Scientist: The target is a YjbQ family protein from Thermoprotei, with this sequence: MPNVLEIPMKGEYDVYDITHEISKYAKENNVQNGIIIVYSKDPLVRFITIEYDADLLLDFKKLLSEIAGDNRFLKASILSPSITIPVINGRLELGSFQQIVVLDLNEREGTRKICFLAVEY

The starting minibinder is: PSLIELAQELIAILEAPGPLDQQKLRALLEEAQGDPLLARMVEYAIKYGEMNKPFLIDKAEYYVEDKEAEEAAAAGGGENN

The two are predicted to dock like this:
């Protein structure tokens, strides 16, 4: 059954690294080998895999504005509403220093709902 | 200090209340130069540790586990055979 994580976020391109929360979810559900699906029904909540580097994140935000201007839904349309993470021997299969980042494209601060679903082998 | 002790020091610095102690992190980086992965974790803590504490703590804990397993394997057997 999916678990729901509620994250207070500031909107306006706020970012939150959820890698630890996904790892915690896998541990709590005793997922040793399988996958975790991370998603949100909020049309302005999106996921990227990126190093949580302030300069890179700033450049990413600039790139989005260059591509899509000020239309938040257009920005959301080119980003992923979900991400699938393999779990091998109890650990998330991520690249070196790659982190899973929530991007909040909403205008105002609020609580964002992030859903987790595990499928075990 | 061993690589395990250095990684445990990184965890202690990350878990300490208040701002990260940059002097301790820089001293730790000098001691970590013998291991590229540990050195990179300490460098990441210096530059981005305030925004990455849970991630780095998890990563350092996995590092300790992996080093303990390597040391147990080395103590129990040889290599190059």
């Amino acid at each position: 059954m999916p678990n729901v994580l509620e994250i207070p976020m500031k909107g306006e391109y706020d970012v939150y690294d959820i890698t630890h929360e996904i790892s915690k979810y896998a541990k709590e559900n005793n997922v040793q080998n399988g996958i975790i699906i991370v998603y949100s029904k909020d049309p302005l909540v999106r996921f990227i895999t990126i190093e949580y580097d302030a300069d890179l994140l700033l450049d990413f935000k600039k790139l989005l504005s260059e591509i899509a201007g000020d239309n938040r839904f257009l920005k959301a349309s080119i980003l992923s509403p979900s991400i699938t993470i393999p779990v091998i021997n109890g650990r998330l299969e991520l690249g070196s220093f790659q982190q899973i980042v929530v991007l909040d494209l909403n205008e105002r601060e609020g609580t964002r709902k992030i859903c987790f679903l595990a499928v075990e082998y | 200090p061993s690589l395990i002790e250095l990684a445990q020091e990184l965890i202690a610095i990350l878990e300490a209340p208040g701002p990260l102690d940059q002097q301790k992190l820089r001293a730790l980086l000098e001691e970590a130069q013998g291991d590229p992965l540990l050195a990179r974790m300490v460098e990441y803590a210096i530059k981005y540790g305030e925004m990455n504490k849970p991630f780095l703590i998890d990563k350092a804990e996995y590092y300790v586990e992996d080093k303990e397993a390597e040391e147990a394997a080395a103590a129990g057997g040889g290599e190059n055979n």

Colleague: All the structures and binding outcomes here are computed predictions rather than measurements.

Scientist: What does Phe55Ile do to the binder?

Colleague: It is predicted to diminish binding greatly. In the starting design, our reference, Phe55 sits on the binder's third helix and rests against target Thr19, Phe97 and Gln99. With isoleucine there is no reliable model of the complex. A shorter, branched side chain probably cannot cover the same surface as a flat ring.

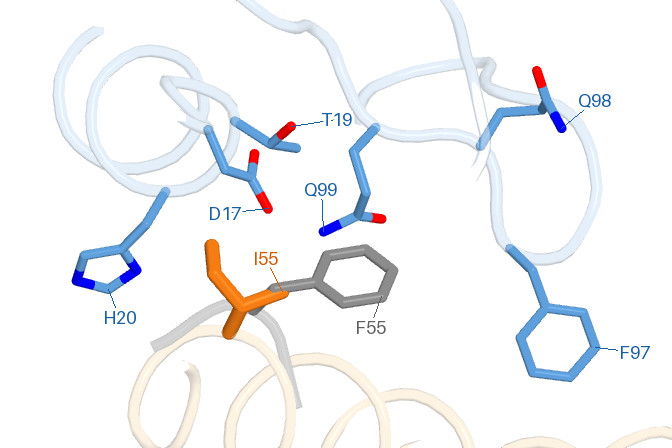
Phe55Ile is shown near target Thr19, Phe97 and Gln99, with the old side chain in gray, the new one in orange and target residues in blue. These views use one predicted model apiece and draw its polar contacts as dashes; a bond that most other predictions lack is treated as absent in the text.

Scientist: And Asp66Asn?

Colleague: The predicted effect is strongly negative. Binder Asp66 forms a salt bridge with Arg91, on a strand of the target, and the variant cannot be placed with confidence. Asparagine has nearly the same shape as aspartate but is neutral, which points to the charge as the important feature.

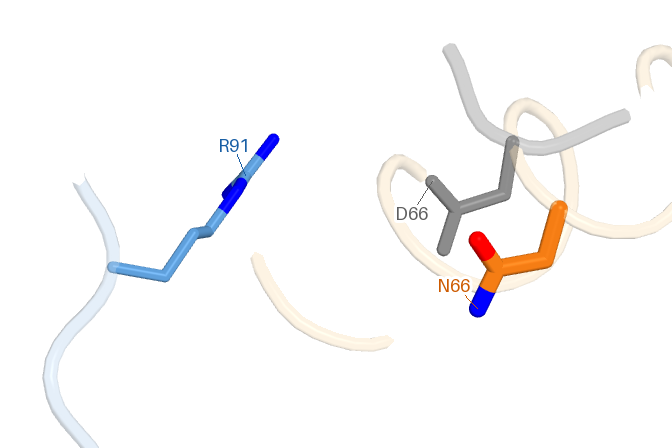
Asp66Asn is shown with target Arg91.

Scientist: How does Lys59Arg fare?

Colleague: It makes a poorer predicted binder. Binder Lys59 lies against Phe97 in a target loop, whereas the arginine variant has no dependable bound arrangement. The charge is preserved, so the bulkier tip may be the difficulty, though the contacts do not establish that.

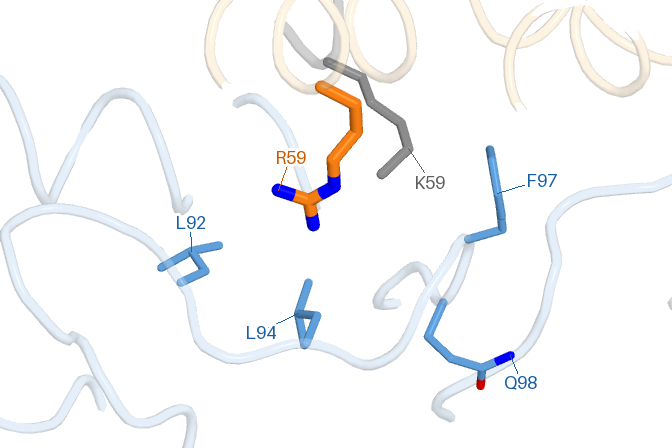
Lys59Arg is shown near target Leu92, Leu94, Phe97 and Gln98.

Scientist: What about Arg40Ser?

Colleague: Predicted binding is reduced. Arg40, earlier on the same binder helix, hydrogen bonds to target Ser96 and leans on Phe97. How the variant would dock is uncertain, but serine is probably too short to do either job.

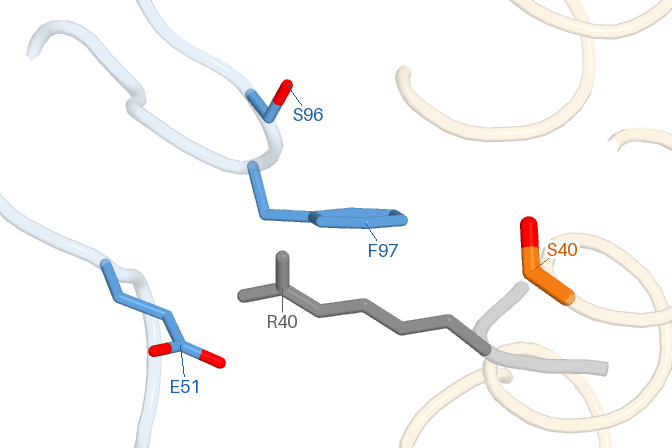
Arg40Ser is shown with target Glu51, Ser96 and Phe97.

Scientist: What happens with Phe55His?

Colleague: The predicted effect is negative, and no trustworthy complex emerges. Histidine keeps a flat ring, but a smaller and more polar one. Taken with the isoleucine result, this suggests that the patch formed by target Thr19, Phe97 and Gln99 prefers a larger aromatic face.

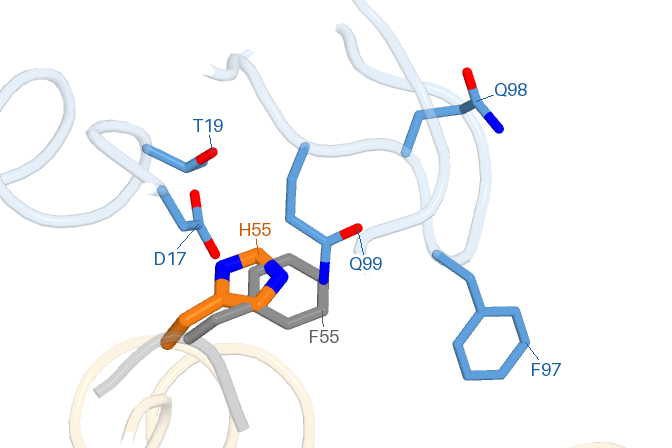
Phe55His is shown beside target Thr19, Phe97 and Gln99.

Scientist: How about Arg40Tyr/Tyr44Gln?

Colleague: Together they are predicted to diminish binding. Besides Arg40, this replaces binder Tyr44, which touches target Glu51 and Phe97 and hydrogen bonds to Gln99 and the backbone of Tyr52. Two residues bordering Phe97 change at once and the docking becomes uncertain, so the loss cannot be assigned to either.

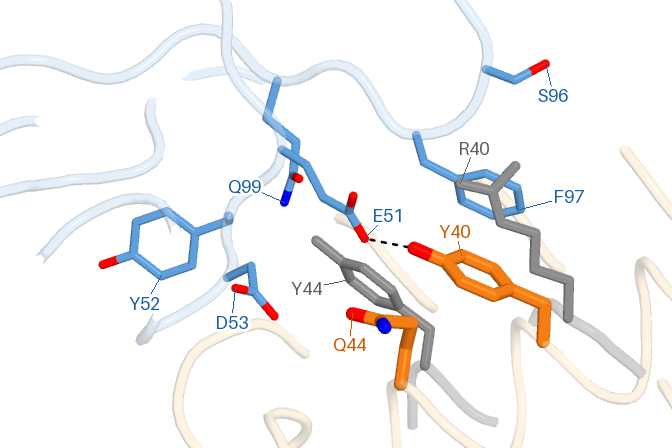
Arg40Tyr/Tyr44Gln is shown with target Glu51, Tyr52, Ser96, Phe97 and Gln99.

Scientist: And Arg40His/Glu65Met?

Colleague: This variant is a poorer predicted binder, with no convincing placement on the target. Histidine lacks the reach that takes binder Arg40 to target Ser96 and Phe97, while methionine cannot reproduce the salt bridge from binder Glu65 to target Arg91. Either could be responsible.

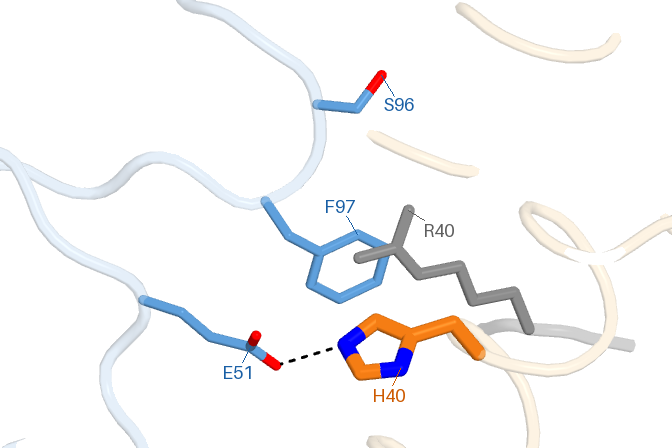
The Arg40His change is shown near target Glu51, Ser96 and Phe97.

Scientist: What comes of Phe55Tyr/Tyr62Asn?

Colleague: Predicted binding is improved, and this becomes the reference. Binder Tyr55 keeps the packing against target Thr19, Phe97 and Gln99 and adds a hydrogen bond to the backbone of Phe97. Binder Asn62 still touches target Arg91, as the tyrosine did, and now hydrogen bonds to it through its own backbone. Adding polar contacts while preserving the packing plausibly helps, but neither change can be credited alone.

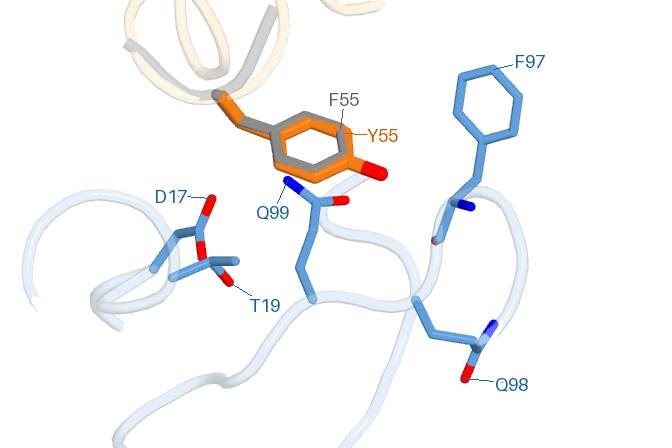
The Phe55Tyr change is shown with target Thr19, Phe97 and Gln99.

Scientist: On that reference, what does Asp66Ser do?

Colleague: Predicted binding is sharply reduced. Serine cannot form the salt bridge to target Arg91, and the complex is no longer modelled reliably. Like asparagine, it is polar but uncharged, so hydrogen bonding ability seems to be no substitute for a carboxylate at binder position 66.

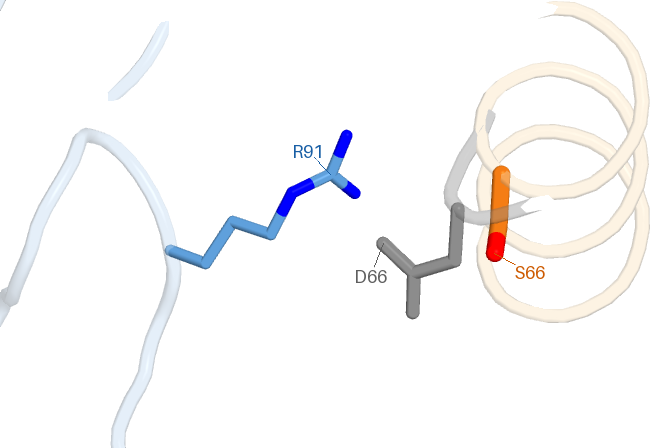
Asp66Ser is shown beside target Arg91.

Scientist: What about Arg40Leu?

Colleague: It is a far poorer predicted binder. In the current reference, binder Arg40 forms a salt bridge with target Glu51 while lying against Phe97. Leucine could offer a greasy surface to the ring but has nothing for the acid, and no credible docking results. The position appears to need arginine's long reach and charged tip.

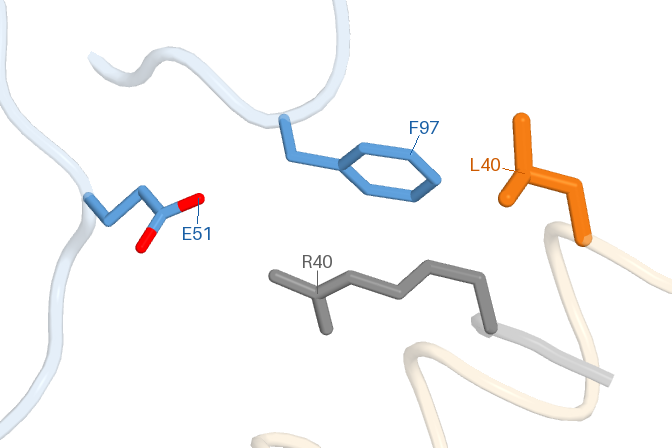
Arg40Leu is shown with target Glu51 and Phe97.

Scientist: How does Tyr48Ile compare?

Colleague: Its predicted effect is negative. Binder Tyr48 rests on target Asp53 and hydrogen bonds to Asp55, at the start of a target helix. Isoleucine keeps the contact with Asp53 but loses the hydrogen bond. A purely nonpolar side chain is probably a poor match for this polar patch.

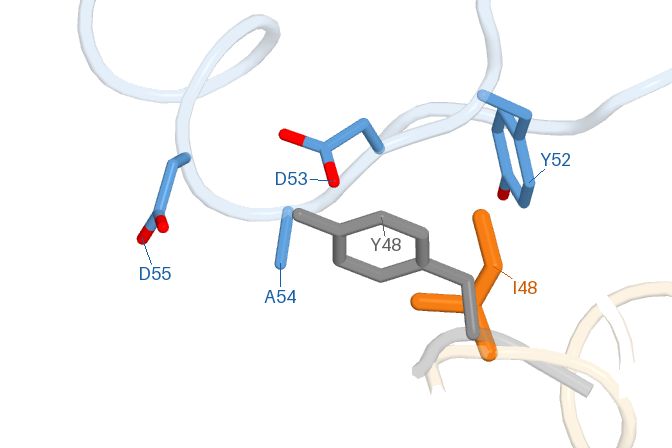
Tyr48Ile is shown near target Tyr52, Asp53, Ala54 and Asp55.

Scientist: And Tyr48Asp?

Colleague: That is predicted to boost binding, so it joins the reference. Binder Asp48 gives up the tyrosine's contacts and hydrogen bonds to the backbone of target Ala54. It also sits close to target Asp53, a pairing of like charges that would normally be unfavorable. However, the neighboring binder Lys47 now forms salt bridges with both Asp53 and Asp55. The shorter side chain may let that lysine in, and these gains presumably outweigh the repulsion. Isoleucine brings neither the backbone bond nor the bridges.

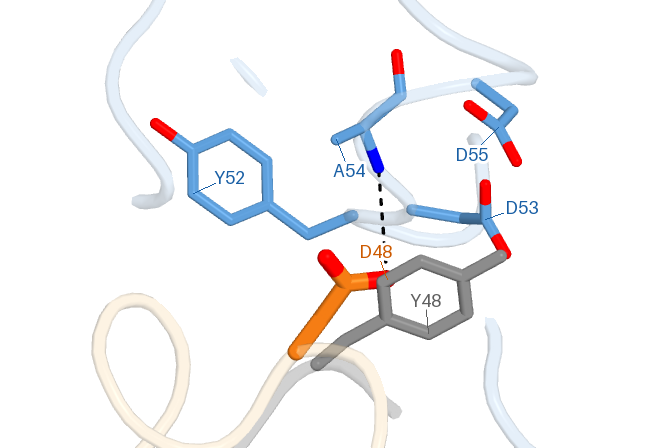
Tyr48Asp is shown with target Tyr52, Asp53, Ala54 and Asp55.

Scientist: What happens with Arg40Met/Asn62Phe?

Colleague: The pair has a large negative predicted effect and leaves the binder's placement in doubt. Methionine is long and flexible, but cannot replace the salt bridge from binder Arg40 to target Glu51. Phenylalanine brings a bulky ring to where binder Asn62 touches target Arg91. The result fits the other Arg40 replacements, although position 62 may contribute too.

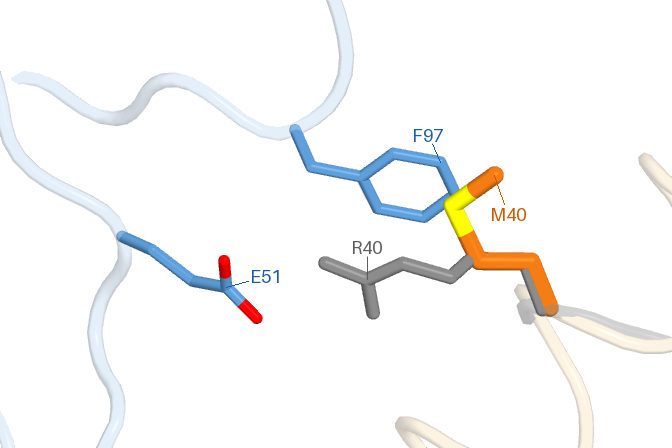
The Arg40Met change is shown near target Glu51 and Phe97, with the variant overlaid on the earlier design's pose.

Scientist: How about Leu37Met?

Colleague: Predicted binding is essentially unchanged, and the reference keeps leucine. Binder Leu37 touches target Phe97, and methionine does the same. Either hydrophobic side chain seems adequate at this edge of the cluster around the ring.

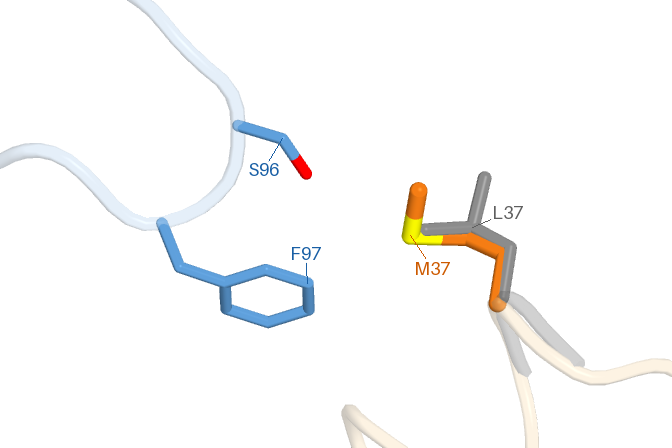
Leu37Met is shown beside target Ser96 and Phe97.

Scientist: What does Met51Tyr do?

Colleague: It is predicted to diminish binding. Binder Met51 lies against both Tyr52 and Ala54 of the target, while tyrosine keeps only the Tyr52 contact. A flexible chain may follow this stretch from loop into helix more closely than a rigid ring can.

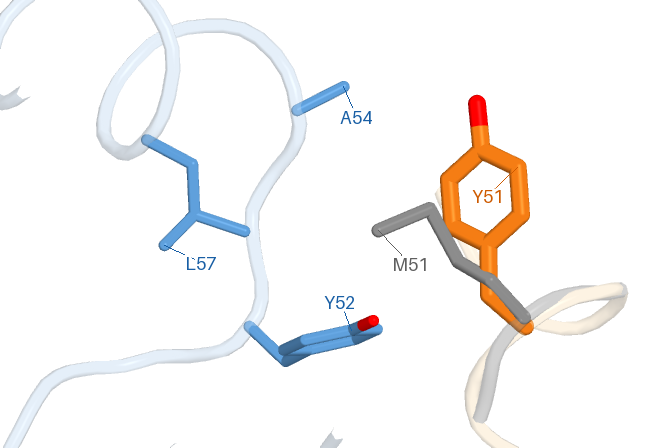
Met51Tyr is shown with target Tyr52, Ala54 and Leu57.

Scientist: And Tyr44Lys?

Colleague: This gives a better predicted binder and is carried into the reference. Binder Lys44 retains the tyrosine's hydrogen bonds to target Gln99 and the Tyr52 backbone, along with its packing against Phe97. It gives up the packing on Tyr52, but simple contact with Glu51 becomes a salt bridge, and binder Met51 now also touches target Asp53. Lysine probably suits the spot because its carbon chain can lie along the ring while its charged end meets the acid.

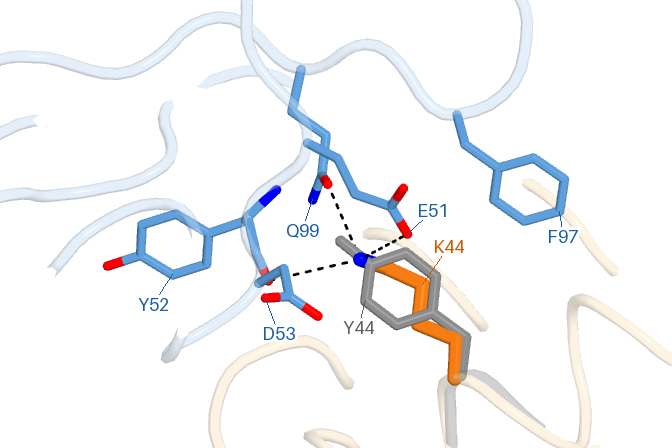
Tyr44Lys is shown with target Glu51, Tyr52, Asp53, Phe97 and Gln99.

Scientist: What about Lys44Arg/Pro54His?

Colleague: Predicted binding is reduced, so the reference stands. Binder Arg44 forms salt bridges with both Glu51 and Asp53 of the target and keeps the Phe97 contact and the Tyr52 backbone bond, but loses the hydrogen bond to Gln99. Binder His54 rests on target His20, as the proline did. The lost bond could matter, as could removing proline's constraint on the backbone, and the two changes cannot be separated. An extra salt bridge does not guarantee a gain.

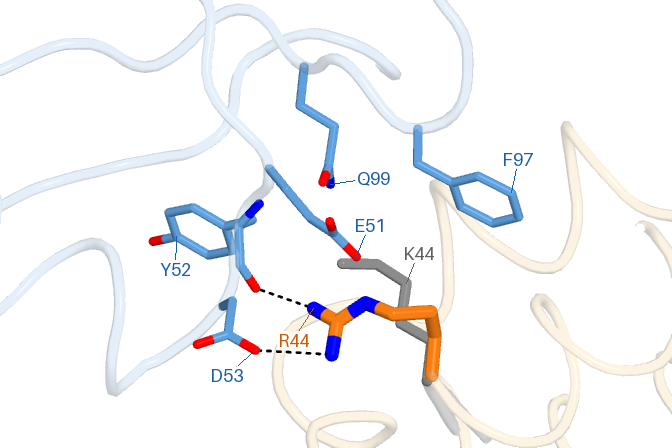
The Lys44Arg change is shown with target Glu51, Tyr52, Asp53, Phe97 and Gln99.

Scientist: Which design is best overall?

Colleague: The one carrying Tyr44Lys/Tyr48Asp/Phe55Tyr/Tyr62Asn. It is a far better predicted binder than the starting design, and its interface is modelled with confidence.

Its sequence is: PSLIELAQELIAILEAPGPLDQQKLRALLEEAQGDPLLARMVEKAIKDGEMNKPYLIDKAENYVEDKEAEEAAAAGGGENN

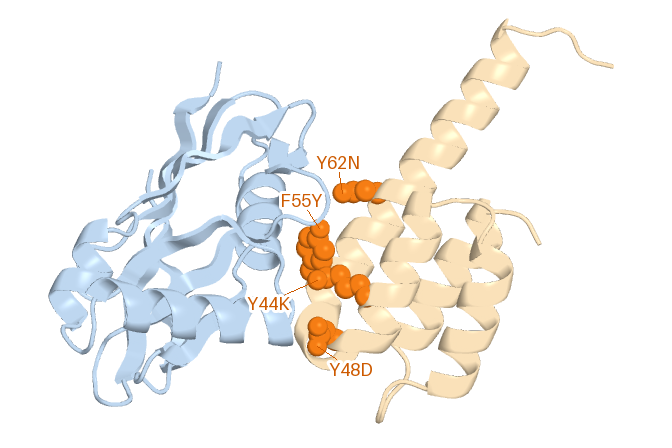
The whole final complex is shown with the target in pale blue, the binder in pale orange and the side chains that differ from the start as orange spheres.

Scientist: So what does this target want from a binder?

Colleague: The predictions favor one helix that surrounds target Phe97 and pairs with the charges on either side. Binder Leu37, Arg40, Met41, Lys44, Tyr55 and Lys59 all touch that ring. Position 55 does best with a large aromatic side chain, and position 37 accepts leucine or methionine.

Along the target's acidic stretch, they favor long, positive side chains on the binder: Arg40 and Lys44 for Glu51, and Lys47 for Asp53 and Asp55. Beside these, the short Asp48 bonds to the target backbone and the flexible Met51 covers Tyr52 through Ala54. At the other end, target Arg91 is met by binder Asn62 and the acids Glu65 and Asp66, with the clearest evidence for Asp66. Binder Asn52 bonds to target Tyr52 and Gln99, and Pro54 and Asp58 meet His20, though none of those three is tested alone.

The predictions argue against neutralizing binder Asp66, replacing Arg40, or putting isoleucine or histidine at 55, isoleucine at 48 or tyrosine at 51. Even a swap that preserves charge, such as Lys59Arg, can weaken predicted binding.